# A minibinder against the strands of a bacterial heavy metal-binding domain-containing protein

A tyrosine on one of the target's strands offered a binder two kinds of chemistry: an aromatic ring for packing and a hydroxyl for hydrogen bonding. Largely nonpolar strand residues lay nearby, with charged side chains among them. The target was a bacterial heavy metal-binding domain-containing protein, possibly a single domain of it, and the binder was a helical miniprotein of 73 residues. All structures and binding outcomes described here were computed, and none was measured.

Target sequence: MVFFGGKKRPGDEVDEQRYEAARNAYFNGRVKIVTTERVEGREIKWVFGLVASRSFSADTAFYGLVNSALEAGADAIVGYRESVAFHPEGERHFTCYGTAVFLEPQKKTGRTV

Starting binder: MPRFKSAEEMIEMQRKVLENARELDDILTLSAMERVYRNTRAQADAFEFEDPEDRAEALRIVEELRQMAEAKR

Here is the predicted structure of the unmutated complex.
């Protein structure tokens, strides 16, 4: 009996491009991810709803989630959660999920005062 | 302003939300599933449908989410 993670398709160039775009969007702040229901200092304009990504790789699940937010045109994921399922065959499934939202445009830099 | 330019675009997103909710049903709490339902309902309520078949599909998705939330009580 041989288990291979049938998820891995060698040479999938489209998946690599999506992964890099999602990773860039996360690190440059285009898609914000918070465990709380709100992004501090920002108001939610629209709620898209539940987005999720599952993978045997934690990074793939995480950036897959970011990619789902990008596809929705969202700029944040609130209520970010993770779940790990343990399979008897020794494989772990990572699920990253949350609520994709649009934030109100960044207000002026001036505060009260 | 709404991101959705058409009913088709909104319904496709709602179908993905429903599919995600089905897949995560064993993980989501009642509160989380209720939030998914309410957000999807608000989208359908706010959209002006021209095609009654599109409205019916959006409402079908909303109803299924409501039932999934209710089943968690």
């Amino acid at each position: 009996m041989v288990f291979f993670g049938g998820k891995k398709r060698p040479g999938d160039e489209v998946d690599e491009q999506r992964y890099e775009a999602a990773r860039n969007a996360y690190f440059n702040g285009r898609v914000k991810i918070v465990t709380t229901e709100r992004v501090e200092g920002r108001e939610i304009k629209w709620v898209f709803g539940l987005v999720a990504s599952r993978s045997f790789s934690a990074d793939t699940a995480f950036y897959g989630l970011v990619n789902s937010a990008l596809e929705a045109g969202a700029d944040a994921i609130v209520g970010y959660r993770e779940s790990v399922a343990f399979h008897p065959e020794g494989e772990r499934h990572f699920t990253c999920y949350g609520t994709a939202v649009f934030l109100e445009p960044q207000k002026k830099t001036g505060r009260t005062v | 302003m709404p991101r959705f330019k058409s009913a088709e675009e909104m319904i496709e997103m709602q179908r993905k939300v429903l599919e995600n909710a089905r897949e995560l049903d064993d993980i989501l709490t009642l509160s989380a599933m209720e939030r998914v339902y309410r957000n999807t309902r608000a989208q359908a309520d706010a959209f002006e449908f021209e095609d009654p078949e599109d409205r019916a599909e959006a409402l079908r998705i909303v109803e299924e989410l409501r039932q999934m939330a209710e089943a968690k009580r």

In the starting model, the binder's N-terminal loop lay against target Trp46 and Phe48. Helix 1 ran past target Phe48, Gly49, Leu50, Ala52 and Arg54, and the loop after it reached Ser83, Thr95 and Tyr97. Helix 2 met target Glu37, Val47 and Leu50, while its Gln43 hydrogen-bonded to the backbone of target Val47 and Phe48. Each round mutated the best binder so far, called the parent, and was judged against it.

## The N-terminal loop and the Arg54 edge

Round 1 made Lys5Glu in the binder's N-terminal loop, and predicted binding was essentially unchanged. Neither side chain held a lasting contact with the target, so the charge reversal had no direct partner. Binder Val17 picked up packing against target Phe48, and binder Gln43 against target Trp46, without evident benefit. The starting design remained the parent.

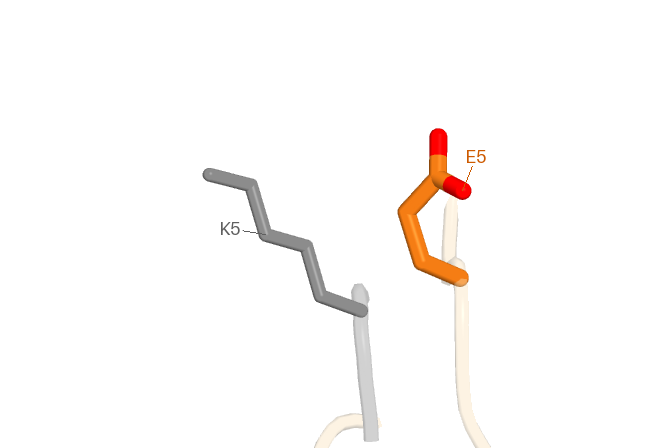
Lys5Glu, with no target residue near enough to draw; in the close-ups, old side chains are gray, new ones orange and target residues blue. Throughout, dashed lines are the polar contacts of just the one model drawn; the text counts only contacts that most of the models share.

In round 2, Glu23Ser in helix 1 scored below the parent and was dropped. The glutamate had packed against target Arg54 and formed a salt bridge with it, whereas the serine variant could not be placed reliably on the target. Serine is short, uncharged and a poorer helix former, so lost reach or a less stable helix may have been responsible.

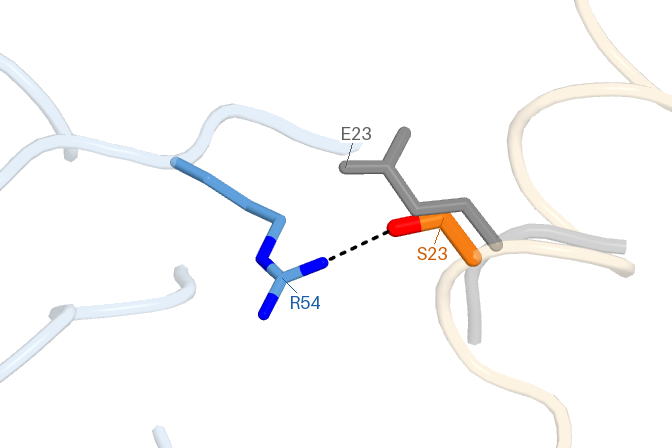
Glu23Ser beside target Arg54.

Asp26Glu, in the loop after helix 1, scored level with the parent in round 3. The aspartate only grazed target Arg54, and the glutamate did the same. An extra methylene produced no salt bridge, and the mutation was not kept.

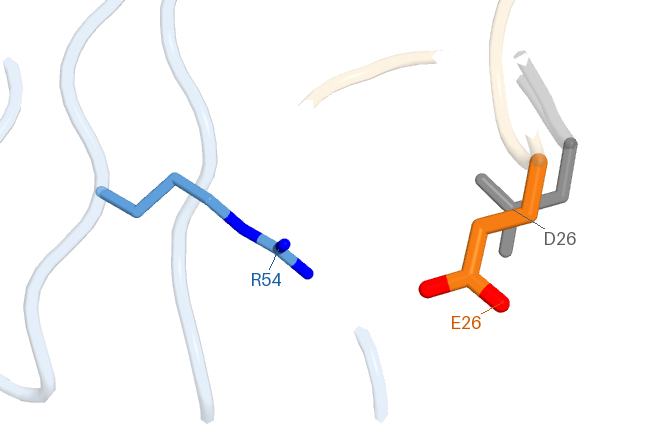
Asp26Glu and target Arg54.

## The patch around Tyr97 and Leu50

Round 4 introduced Leu28Arg in the same loop, and predicted binding was sharply reduced. The leucine had rested against target Tyr97, but with arginine the models gave no dependable binding arrangement. A long, charged side chain was probably hard to accommodate where a compact hydrocarbon had covered the ring. Leu28 stayed.

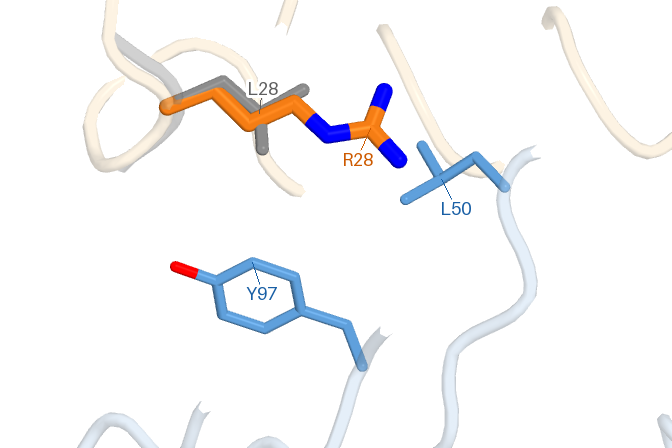
Leu28Arg, overlaid on the parent's pose, with target Leu50 and Tyr97.

Val36Ala, made in helix 2 in round 5, was expected to hurt binding and was discarded. Valine had packed against target Leu50, which alanine scarcely reached. Binder Leu28 gained contact with Leu50, but binder Leu24 lost its packing on target Tyr97. Removing two methyl groups apparently left a gap that the neighbours could not fill without cost.

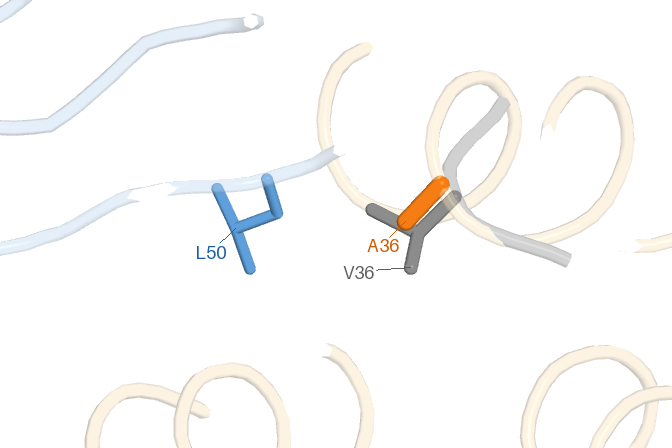
Val36Ala next to target Leu50.

## The Trp46 and Phe48 end of the site

The round 6 variant, Met1Trp at the binder's N-terminus, scored below the parent. Methionine had only brushed target Trp46. An indole might in principle have stacked there, but no trustworthy pose emerged, so the contacts could not explain the decline. The parent was retained.

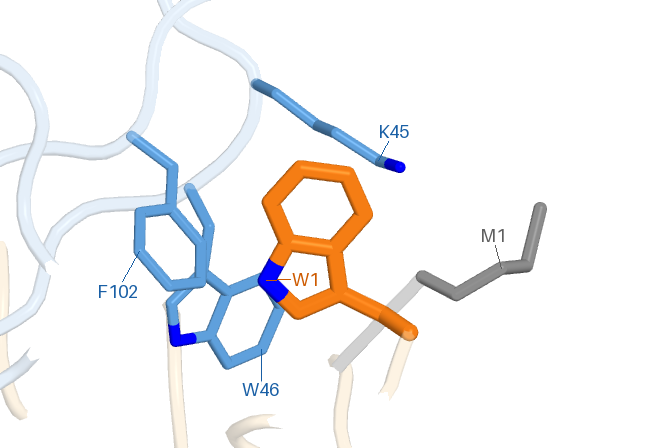
Met1Trp with target Lys45, Trp46 and Phe102.

With Met13Arg in helix 1, round 7 improved predicted binding. Methionine had packed against target Phe48; arginine preserved that contact and also reached target Ala72, although binder Gln43 lost its hydrogen bond to the Phe48 backbone. Arginine plausibly suited the position because its aliphatic stem can lie along an aromatic ring while its charged tip stays available to water or polar partners. This variant became the parent.

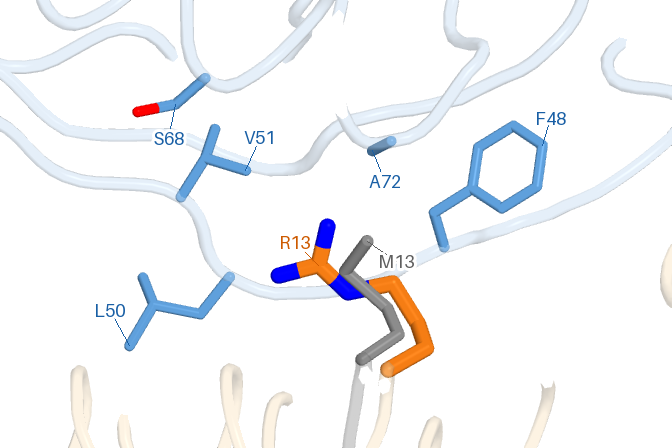
Met13Arg among target Phe48, Leu50, Val51, Ser68 and Ala72.

Round 8 applied Lys5Glu to the new parent, and the variant scored far below it. Position 5 again had no persistent target contact, but neighbouring binder Phe4 lost its packing against target Phe48. The loop may have shifted, though that hardly accounted for so large a drop. The mutation was rejected, and the contrast with round 1 suggested that its effect depended on the surrounding sequence.

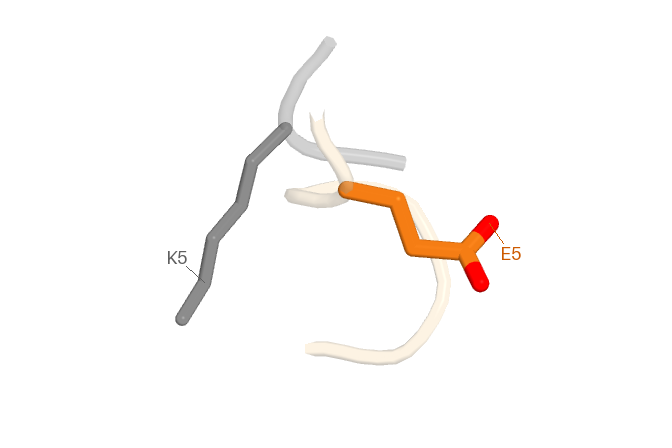
Lys5Glu, with no target residue within drawing distance.

## Helix 1 along the Leu50 strand

Asn20Leu in helix 1 was expected to help in round 9, and it was carried forward. Asparagine had both packed against target Leu50 and hydrogen-bonded to its backbone. Leucine kept only the packing, while binder Arg13 took up a hydrogen bond to the Leu50 backbone. Binder Gln43 regained its bond to target Phe48, and binder Ile27 packed against target Ser83.

Against these gains, binder Arg13 left target Ala72, binder Val17 left target Gly49, and binder Glu23 lost a backbone hydrogen bond to target Arg54. The new division of labour seemed favorable, with leucine supplying a nonpolar surface and arginine satisfying the strand's backbone.

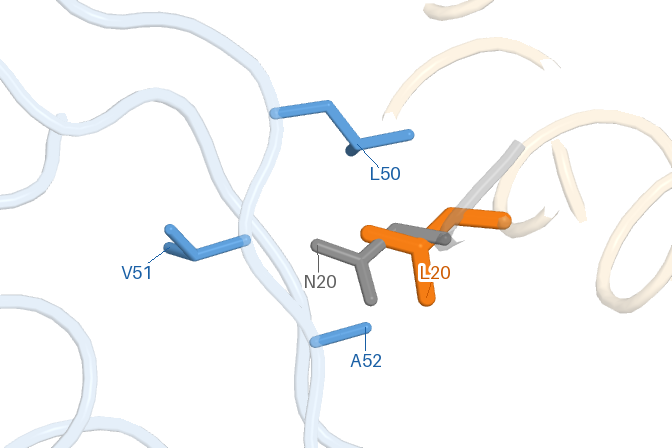
Asn20Leu against target Leu50, Val51 and Ala52.

Round 10 reversed an earlier change with Arg13Met, and predicted binding fell steeply. Methionine still packed against target Phe48 but could not replace the hydrogen bond to the Leu50 backbone. Added packing of binder Leu20 against target Val51 and Ala52 did not compensate. With leucine at position 20, the arginine's polar tip was probably especially valuable, and Arg13 was kept.

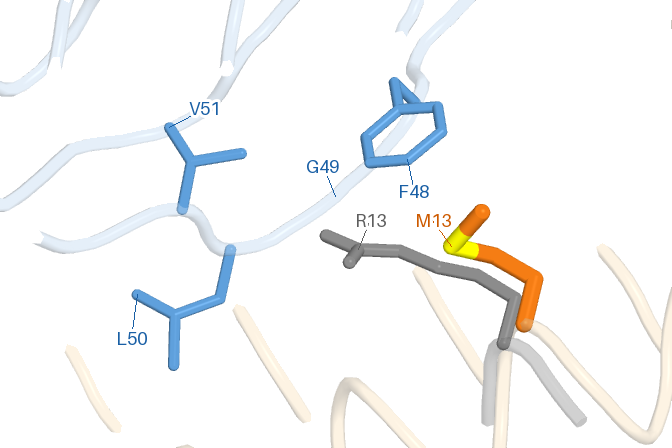
Arg13Met with target Phe48, Gly49, Leu50 and Val51.

## Helices 1 and 2 across the strands

In round 11, Ala32Phe in helix 2 reduced predicted binding. Alanine had packed against target Tyr97 alone. Phenylalanine contacted target Leu50, Arg81, Tyr97 and Gly98, and binder Leu24 regained Tyr97. The broader contact was no advantage, perhaps because the rigid ring crowded the site and gave Arg81 no hydrogen-bonding partner. The mutation was set aside.

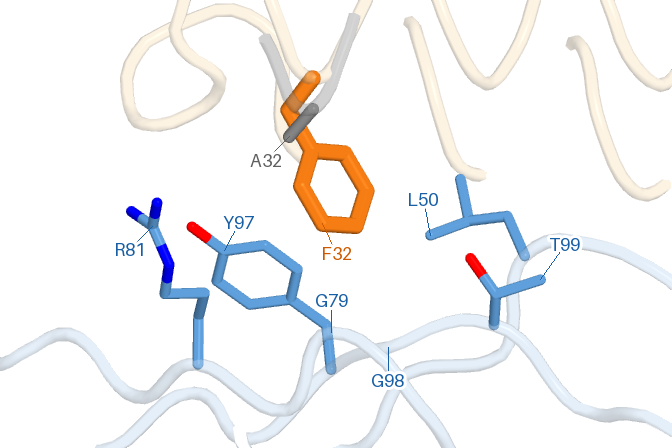
Ala32Phe amid target Leu50, Gly79, Arg81, Tyr97, Gly98 and Thr99.

Round 12 combined Arg13Met and Leu20Asn in helix 1 with Gln67Glu in helix 3, and the variant scored far below the parent. Met13 packed against target Ala72 in place of arginine's contacts with Phe48 and Leu50. Asn20 restored its hydrogen bond to the Leu50 backbone and packed against target Leu50 and Ala52, while position 67 had no stable target contact in either form. Binder Leu24 gained target Ala52 and Tyr97, and binder Ile27 lost target Ser83.

Arg13Met alone had caused a large predicted loss in round 10, making it a likely contributor, but the shares of the other mutations could not be separated. None was adopted.

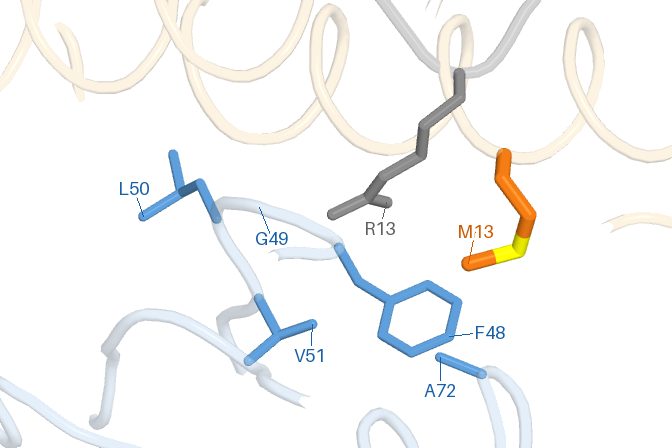
Arg13Met, one of the round's mutations, with target Phe48, Gly49, Leu50, Val51 and Ala72.

The Asn39Asp variant of round 13, altered in helix 2, scored above the parent and replaced it. Both side chains packed against target Val47, so the differences lay elsewhere. Binder Arg35 gained a hydrogen bond to the backbone of target Glu37 and packing against target Thr99, and binder Ile27 formed a backbone hydrogen bond with target Tyr97. The aspartate, one helical turn from Arg35, may have helped to orient that arginine.

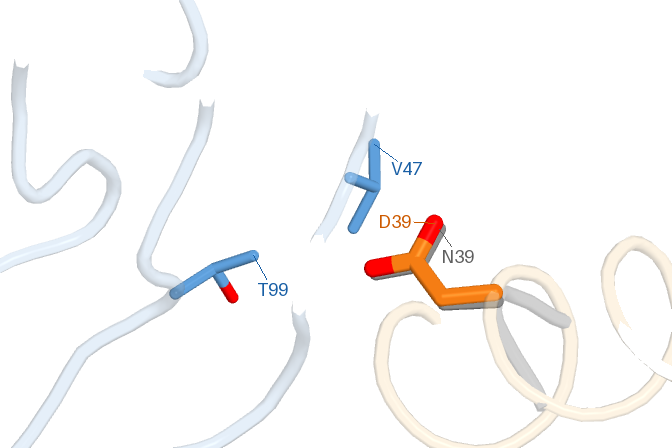
Asn39Asp near target Val47 and Thr99.

Round 14 brought together Met1Glu at the N-terminus, Ala32Glu in helix 2 and Glu48Pro in a binder loop, and predicted binding was improved. Ala32 had made only marginal contact with target Tyr97 in this parent. Glu32 packed against target Arg81 and Tyr97, forming a salt bridge with the first and a hydrogen bond with the second. Glu1 gave up methionine's packing on target Lys45, and binder position 48 had no regular target contact before or after.

Binder Leu24 recovered its packing on Tyr97, while the hydrogen bonds that Ile27 and Arg35 had gained in round 13 disappeared. Glu32 offered the most visible explanation, since a carboxylate complements both an arginine and a tyrosine hydroxyl, but no variant isolated it. All three mutations passed into the parent.

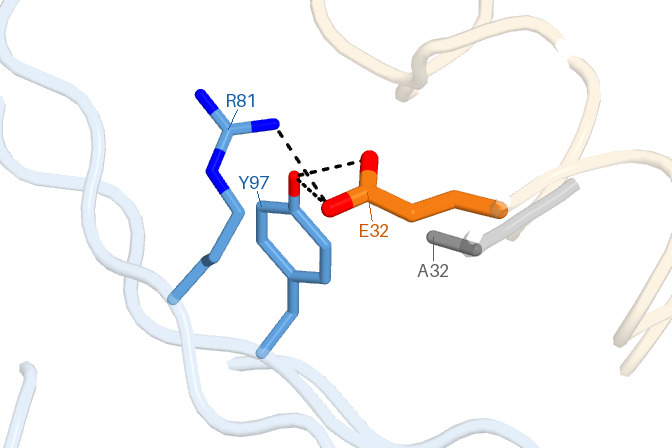
Ala32Glu with target Arg81 and Tyr97.

## Helix 1 from Leu50 to Arg54

Leu20Ile left predicted binding about the same in round 15. Isoleucine packed against target Leu50 as leucine had, suggesting that nonpolar bulk mattered more than the branching pattern. Binder Glu23 regained its salt bridge with target Arg54, and binder Leu24 reached target Thr95, with no net gain. Leu20 was retained.

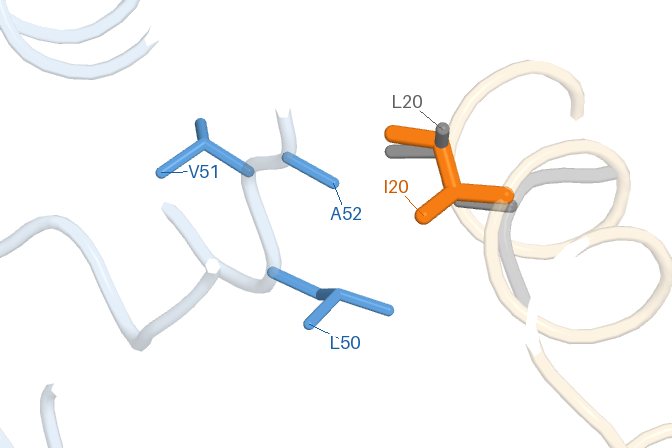
Leu20Ile alongside target Leu50, Val51 and Ala52.

In round 16, Glu23Lys scored on a par with the parent and was not taken up. Glutamate was only lightly touching target Arg54 in this parent, as was lysine in the variant. Taken with round 2, this suggested either that the salt bridge had become dispensable or that the position mainly needed a long, helix-compatible side chain.

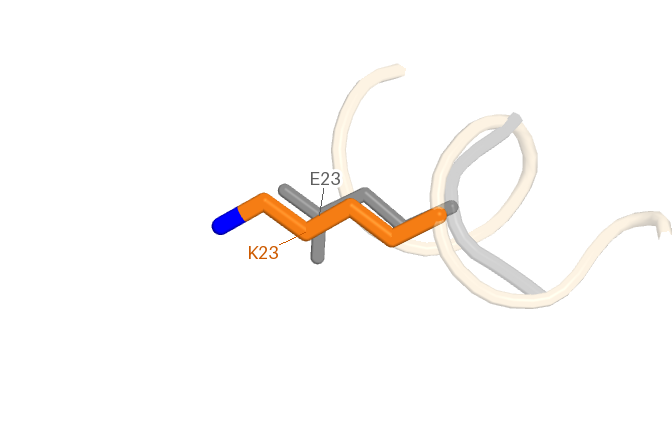
Glu23Lys, with no target residue close enough to appear.

## The interface as a whole

The best design was the round 14 variant, which carried Met1Glu, Met13Arg, Asn20Leu, Ala32Glu, Asn39Asp and Glu48Pro. Its predicted binding was far above that of the starting design, and its interface was modelled with confidence.

Final binder: EPRFKSAEEMIERQRKVLELARELDDILTLSEMERVYRDTRAQADAFPFEDPEDRAEALRIVEELRQMAEAKR

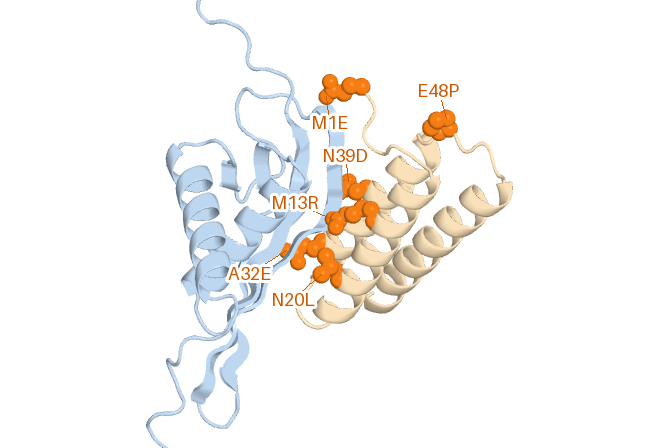
The final complex, with the target in pale blue, the binder in pale orange and side chains that differ from the start as orange spheres.

The predictions favored a nonpolar centre, with binder Leu20 (or isoleucine) and Val36 against target Leu50, and binder Leu24, Ile27 and Leu28 around target Tyr97. Binder Phe4 covered target Trp46. Polar groups served the strand backbone: binder Arg13 lay on target Phe48 and bonded to Leu50, while binder Gln43 bonded to Val47 and Phe48. Aspartate was preferred to asparagine at binder position 39, beside target Val47, with binder Arg35 resting on target Thr99. Glutamate at binder position 32 matched target Arg81 and Tyr97, although its support came only from a combined change.

The models disfavored arginine at binder position 28, alanine at 36, serine at 23, large aromatic rings at 1 and 32, and a return to methionine at 13. They also disfavored glutamate at position 5 once Arg13 was present. Overall, they favored well-fitted aliphatic side chains over the strands and polar groups with specific partners, while extra contacts alone did not ensure better predicted binding.